A tryptophan stands among the arginines of a helix near the N-terminus of our target, an Hsp20/alpha crystallin family protein from Thiohalomonas denitrificans. The site continues from that helix through an arginine-bearing loop onto beta strands. All the structures and binding effects described here come from prediction, with none measured at the bench.

The target: MARHKEQFWLTRRMRVSAERRIQPLRWRPPTDIYRTGYGWMVKFELAGVEEEAVQVLLQGHWLRLSGSRVDLECSKGAEPHTLEITYSHFERTVELPIEAEGARLETEYRCGMFLVHIIEEGTTS

The starting design, a three-helix minibinder of 87 residues: SPFKKLLQQDVKSFRSKMQKHIRQYKSGKLSKKQVKKDALIEVNLTLNLIDDFAESAKNSPQRKEELKEFIKQSIEVAEEADEEIAQ

Predicted structure:
Amino acid sequence: MARHKEQFWLTRRMRVSAERRIQPLRWRPPTDIYRTGYGWMVKFELAGVEEEAVQVLLQGHWLRLSGSRVDLECSKGAEPHTLEITYSHFERTVELPIEAEGARLETEYRCGMFLVHIIEEGTTS
Amino acid sequence: SPFKKLLQQDVKSFRSKMQKHIRQYKSGKLSKKQVKKDALIEVNLTLNLIDDFAESAKNSPQRKEELKEFIKQSIEVAEEADEEIAQ
Repeated sequence: MARHKEQFWLTRRMRVSAERRIQPLRWRPPTDIYRTGYGWMVKFELAGVEEEAVQVLLQGHWLRLSGSRVDLECSKGAEPHTLEITYSHFERTVELPIEAEGARLETEYRCGMFLVHIIEEGTTS
Repeated sequence: SPFKKLLQQDVKSFRSKMQKHIRQYKSGKLSKKQVKKDALIEVNLTLNLIDDFAESAKNSPQRKEELKEFIKQSIEVAEEADEEIAQ
């Protein structure tokens, strides 16, 4: 019994979290979807990313983003006391209500917010 | 169904990425500590997908069943990784 606790830690993390009993600390950026005059705008809370390193993919009805951020702790010899900020990797897949056929994507990153403009065919400038 | 195809694609990707990390561990390119870290990242990313897919499935009994299968297969990937890293 005790000898297997460490052996099956990935399995346990998956089961517990997938059953929504305990939500382990992981980076899952909050996301908002807006219907706009040109199509859609999707806003992700992504403080600390490098804009160019964020991967963006539109796949049918789903907008998919992935990326990472690193901890900016710079103090030598600092000891953790209270830690709440999450780091490392994220992935988000957001379903649009309507497939945006022929859509063009434009992105911007401002004040830690990553914006994806989904511009439907027939809407220019 | 397009939802089912997306789930199948994603569990295949999760398995492939996990197997790559395991191969790097068994070849000596990664330490046991390093492969555990990489595997945890893959699990956390898949858990994010499960949360996202749960939203897409909330009003569809068919999608809920498809998601249940995705979760089952994702757990199997984690079990296989646990076994391989323990060896």

The binder's second helix runs along the site, with the first and third making flanking contacts. Each step substitutes binder residues in the baseline, the best design up to that point.

We begin with N44L, D52I and A78E together, and the predicted effect is strongly negative. In the starting design, N44 hydrogen-bonds to target R13, D52 forms salt bridges with target R28 and R92, and A78 lies against target L10. The variant cannot be placed reliably. Losing polar partners for the arginines is a plausible cause, but no single substitution can be blamed.

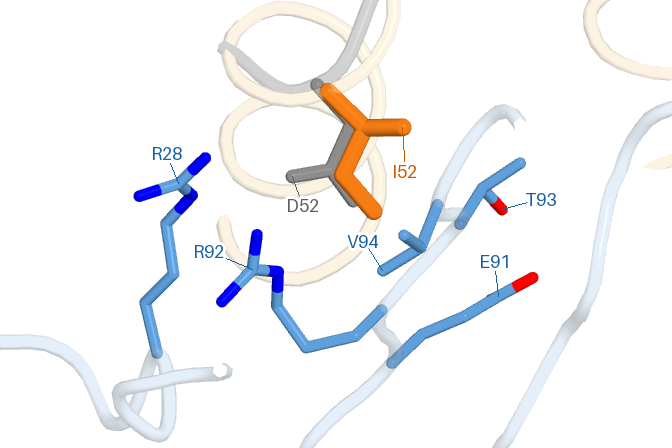
D52I, with the variant overlaid on the earlier pose near target R28, R92 and T93; the old side chain is gray, the new one orange and target residues blue. Only one of the repeated predictions is pictured each time, with dashes for its possible hydrogen bonds; the description keeps to bonds found in a majority of the models.

F53E is predicted to bind much worse. F53 only grazes target R64 and T93, so its contacts hardly explain why the model no longer settles on a pose. The phenylalanine may support the binder's own fold.

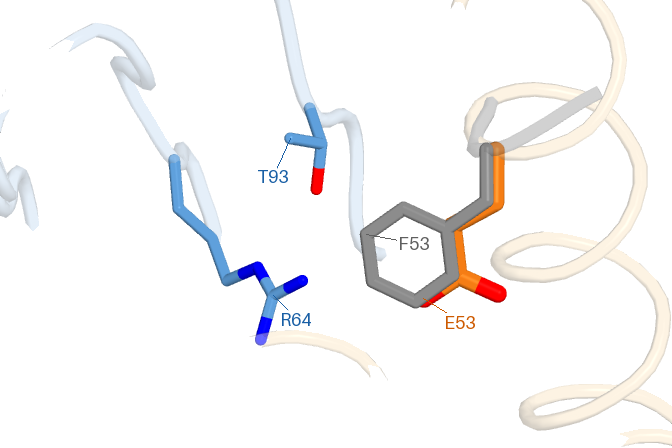
F53E beside target R64 and T93.

With F14W, on the first helix, the predicted effect is negative. F14 rests against target M14, whereas the tryptophan variant has no dependable placement. The larger ring perhaps does not fit there.

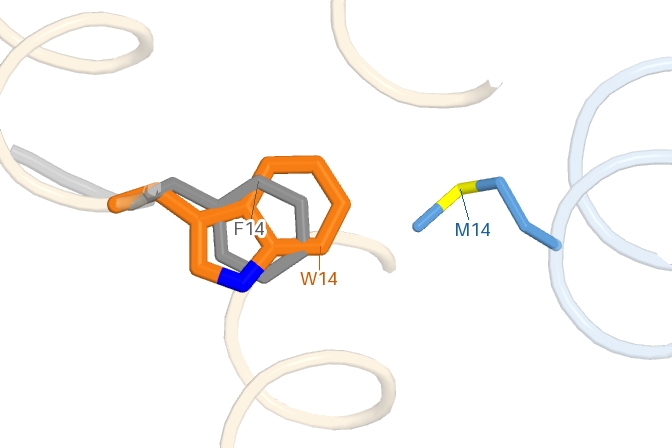
F14W beside target M14.

The next step, L49A, is predicted to bind far worse. The leucine lies against target E91, on a strand, and with alanine the pose becomes uncertain. A methyl group may be too small to fill that space.

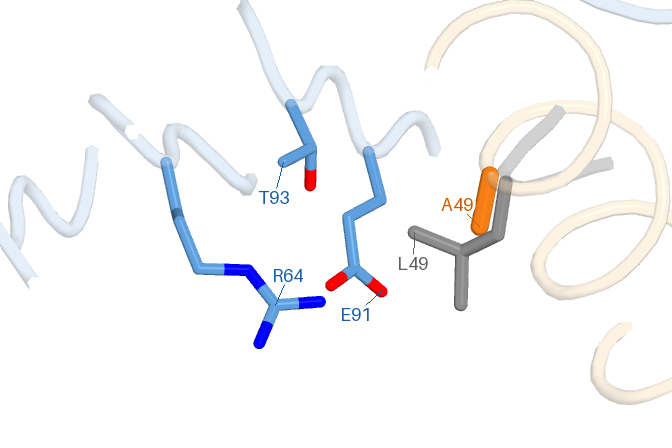
L49A, overlaid on the earlier pose near target R64, E91 and T93.

For N48D the predicted effect is strongly negative. N48 hydrogen-bonds to target R26 and to the backbones of W27 and E91, linking loop and strand. Aspartate has nearly the same shape but cannot donate a hydrogen bond from its side chain, which may be why no convincing pose emerges despite the nearby arginines.

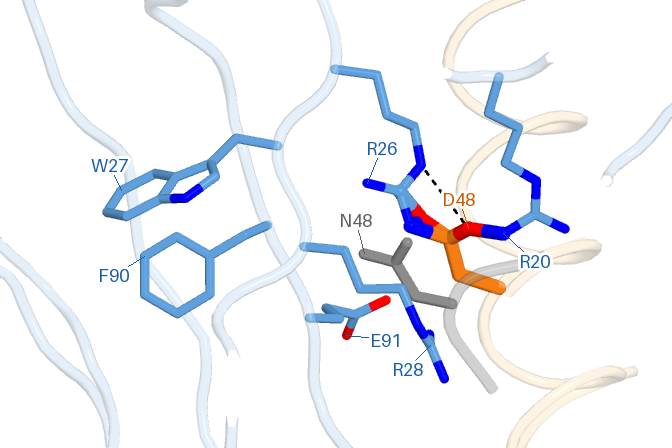
N48D among target R26, W27, R28 and E91.

K36F is predicted to bind better and becomes the baseline. The lysine lay against target W9; the phenylalanine contacts target L10, while binder L40 loses touch with W9. An aromatic ring probably suits this hydrophobic patch better than a charged side chain.

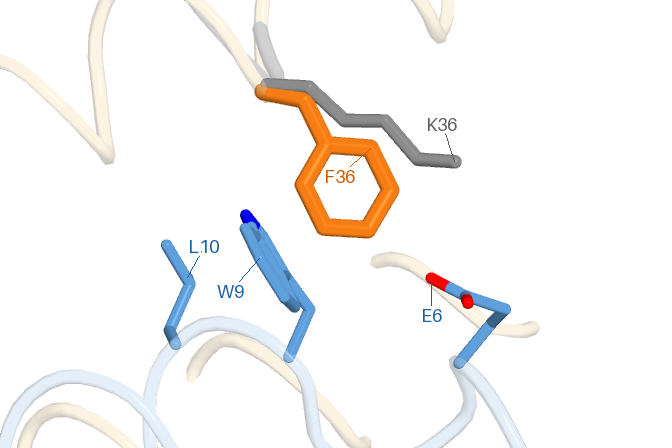
K36F near target W9 and L10.

S56M also has a positive predicted effect and is carried forward. Serine made a hydrogen bond to target E95, whereas methionine reaches across target W62, T93, V94 and E95. Covering that strand surface with a long, flexible, nonpolar chain appears to be worth more than the hydrogen bond.

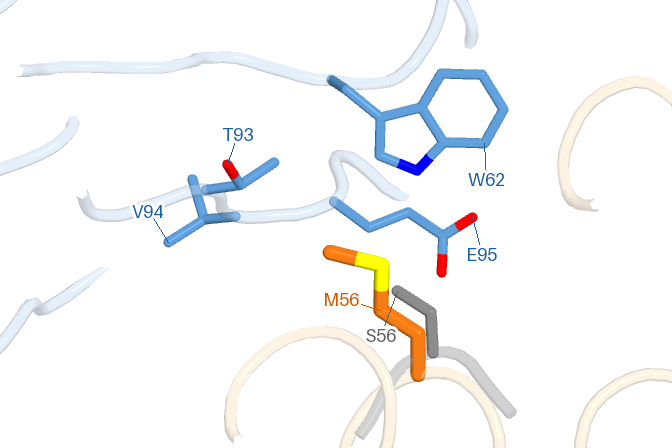
S56M against target W62, T93, V94 and E95.

I22V, V43E and I75V come together, and the variant is predicted to bind better, so all three stay. Binder position 22 has no persistent target contact before or after. V43 lay against target L10, R13 and M14; E43 instead meets W9 and forms a salt bridge with R12. Position 75 moves from target M14 and R15 to W9.

The pose shifts as well: binder D82 gains a salt bridge to target R12, F14 leaves target M14, and F36 leaves target W9 and L10. Acids facing an arginine-rich helix make chemical sense, but the credit belongs to the combination.

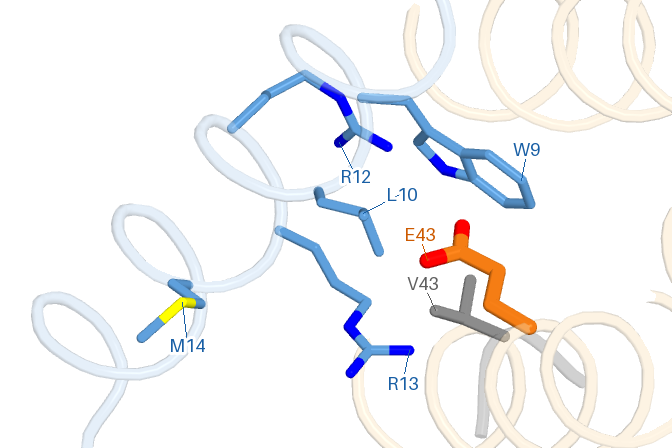
V43E near target W9, R12, R13 and M14.

L49R leaves predicted binding essentially unchanged and is not kept. By now L49 only brushes target R64, E91 and T93. With a shift in pose, the arginine forms a salt bridge to E91 but also approaches the like charge of R64, and the two effects may cancel. Taken with the earlier alanine, this suggests that side-chain bulk matters here more than charge.

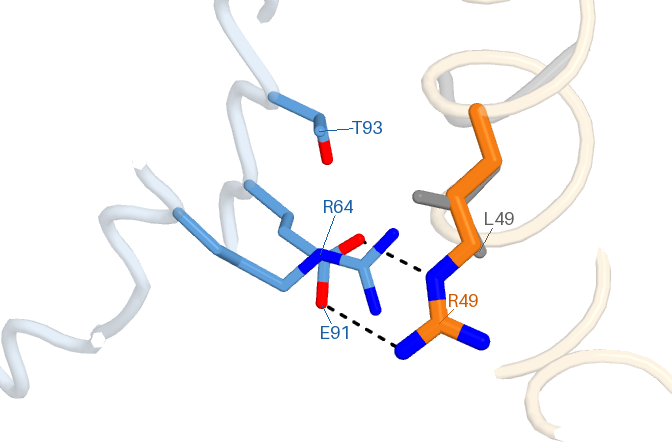
L49R among target R64, E91 and T93.

N44E is predicted to bind worse. The asparagine hydrogen-bonds to target R13 and lies against R26, but the glutamate just rests on target L25. Binder L47 also loses its packing against target R26, and D52 its packing against R92. The shorter, neutral amide seems to fit this spot in a way the acid cannot.

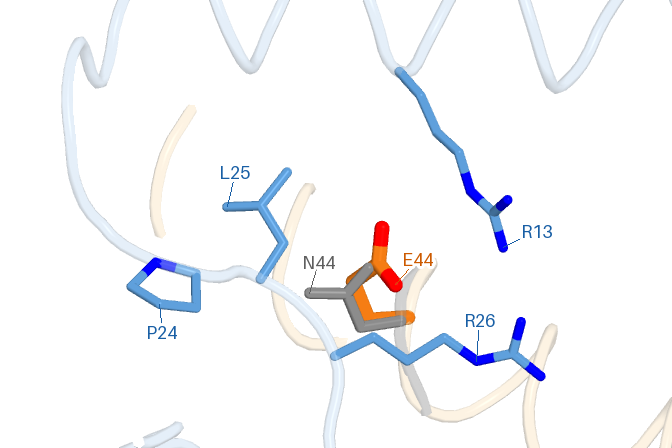
N44E near target R13, L25 and R26.

On the third helix, R63T has a negative predicted effect. R63 forms a salt bridge with target E95, and threonine makes no lasting contact. Binder F14 and T46 pick up target W9, and I41 meets target P24, but these gains apparently do not repay the lost ion pair.

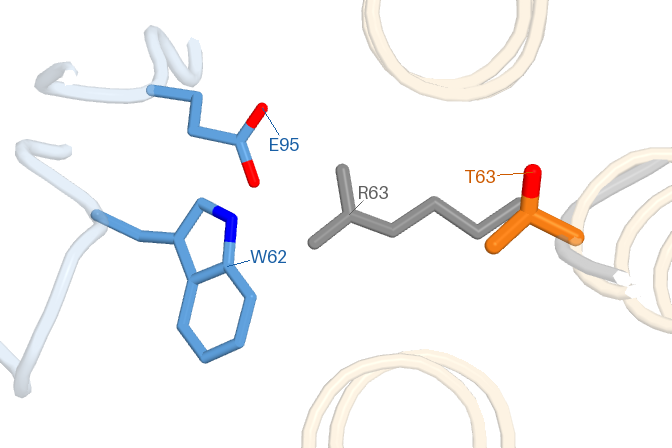
R63T near target W62 and E95.

The combination of D10E, I71H and V75D is predicted to bind much worse. Binder E10 keeps the salt bridge to target R64 but comes close to the like-charged target E91. Position 71 has no consistent contact either way. D75 gives up the valine's contact with target W9, and binder E43 loses W9 too. Repulsion and poorer cover of the tryptophan could both contribute, and this step cannot separate them.

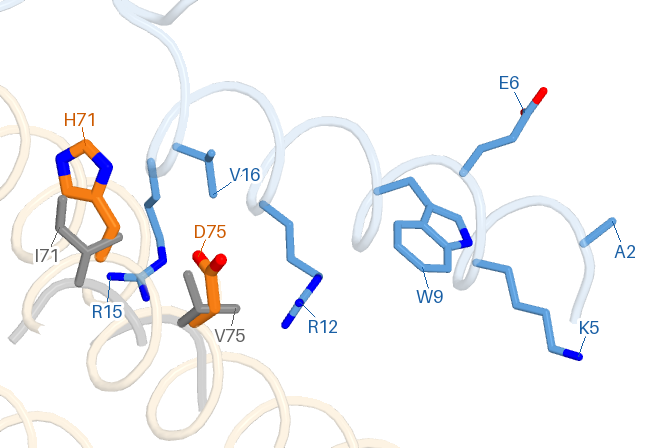
V75D and I71H near target K5, E6, W9 and R12.

For R63N the predicted effect is negative. The salt bridge to target E95 disappears, although binder T46 and I50 gain contact with target W9. Asparagine and threonine are both short and neutral, so the position probably needs arginine's reach, its charge or both.

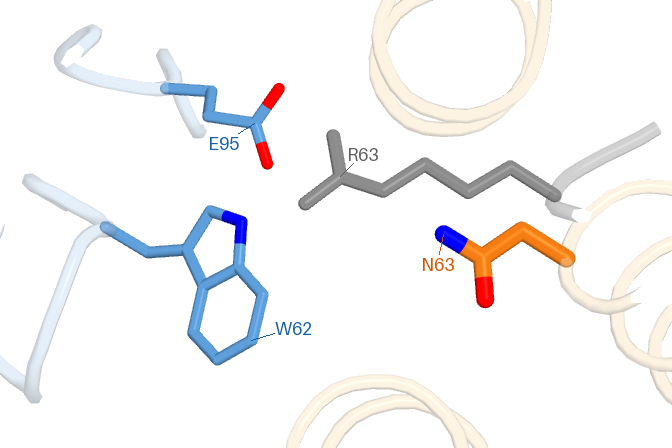
R63N near target W62 and E95.

L47Q is predicted to bind better and becomes the new baseline. The leucine lay against target W9 and R26, with a backbone hydrogen bond to R26. Glutamine keeps the packing on R26 and hydrogen-bonds to W9. Binder F14 and T46 also close onto W9, and E43 gains a backbone hydrogen bond to target R13. The amide may help hold the tryptophan where its neighbors can surround it.

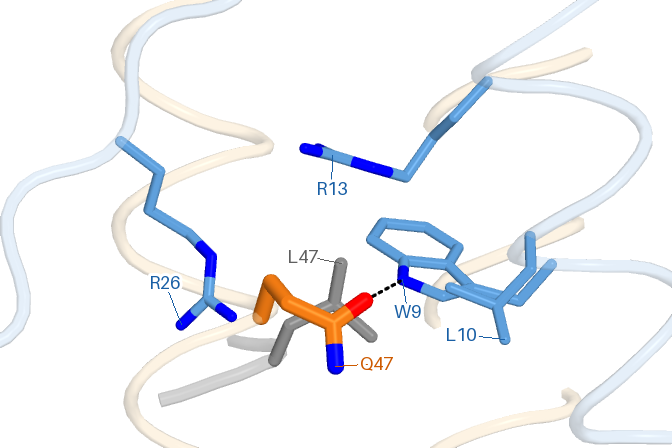
L47Q near target W9, R13 and R26.

The predicted effect of D52S is strongly negative. Serine still hydrogen-bonds to target R28 and the backbone of T93, but the salt bridges to R28 and R92 are gone. The pose shifts, binder L40 leaves target I22, T46 leaves target W9, and E43 loses its bond to target R13. The aspartate's charge thus seems to anchor the whole helix, consistent with the earlier variant containing D52I.

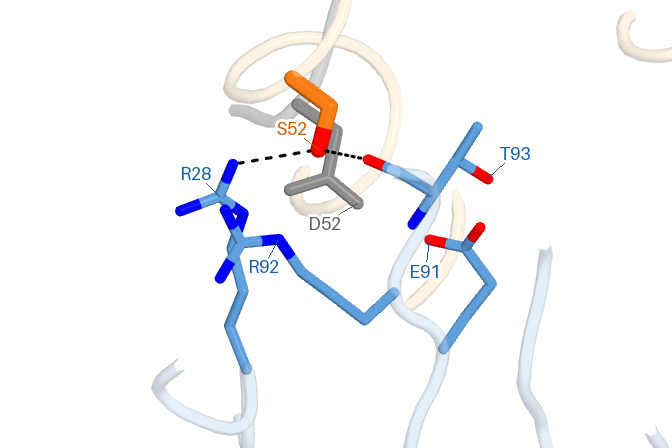
D52S near target R28, R92 and T93.

K68R makes no appreciable difference to predicted binding, and the lysine stays. Either residue touches target A2, and the arginine also comes near the like charge of target R3. This conservative exchange at the rim gains no new partner.

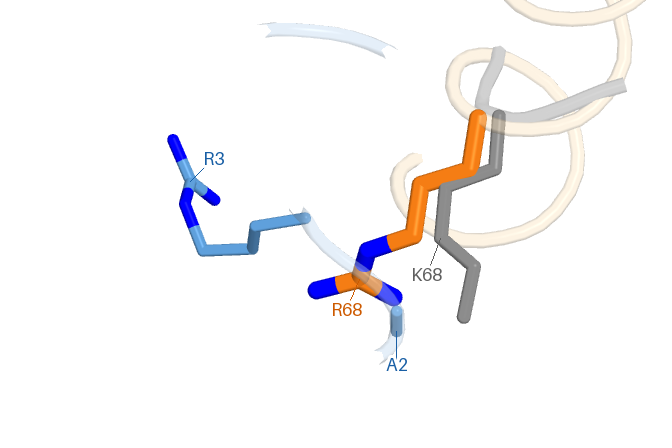
K68R beside target A2 and R3.

L45F is predicted to bind far worse. Leucine and phenylalanine both lie against target H89 and F90, so the contacts do not account for the drop. The rigid ring may simply be too bulky.

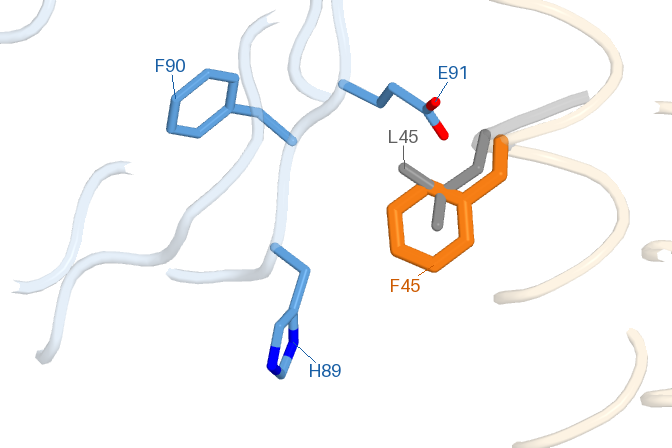
L45F against target H89, F90 and E91.

The best design is therefore the one reached with L47Q, which also carries I22V, K36F, V43E, S56M and I75V. It is predicted to bind far better than the start, with a confidently modelled interface.

Its sequence: SPFKKLLQQDVKSFRSKMQKHVRQYKSGKLSKKQVFKDALIEENLTQNLIDDFAEMAKNSPQRKEELKEFIKQSVEVAEEADEEIAQ

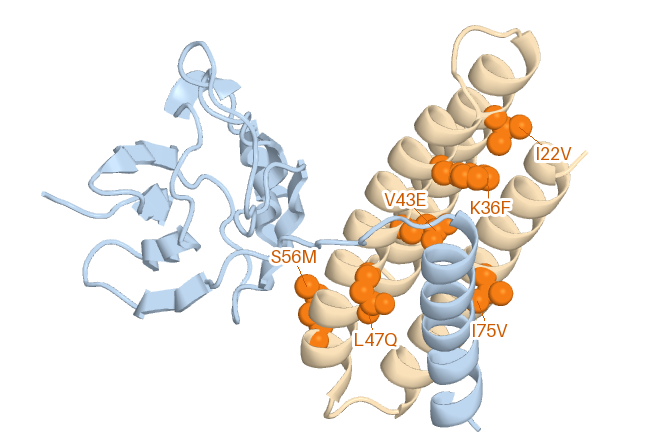
The final complex, with the target pale blue, the binder pale orange and the side chains that differ from the start shown as orange spheres.

For this target, the predictions favor a second helix with a precisely matched polar center: asparagine at 44 for target R13, asparagine at 48 for the loop and strand backbone, and aspartate at 52 for target R28 and R92. Target W9 is best served by glutamine at 47, with binder F14, T46, I50 and V75 gathered around the ring. Binder E43 and D82 face target R12, though neither is tested alone.

On the strands, the models favor leucine at 45, a sizeable side chain at 49, methionine at 56 over target W62, and arginine at 63 for target E95. They also prefer phenylalanine at 53 and at 36, the latter now lying against target R20. They disfavor larger rings at 14 and 45, short side chains at 49 and 63, and loss of the charge at 52. Although the site is rich in arginine, acids at 44, 48 and 53 all worsen predicted binding, so negative charge seems to help only where its geometry fits.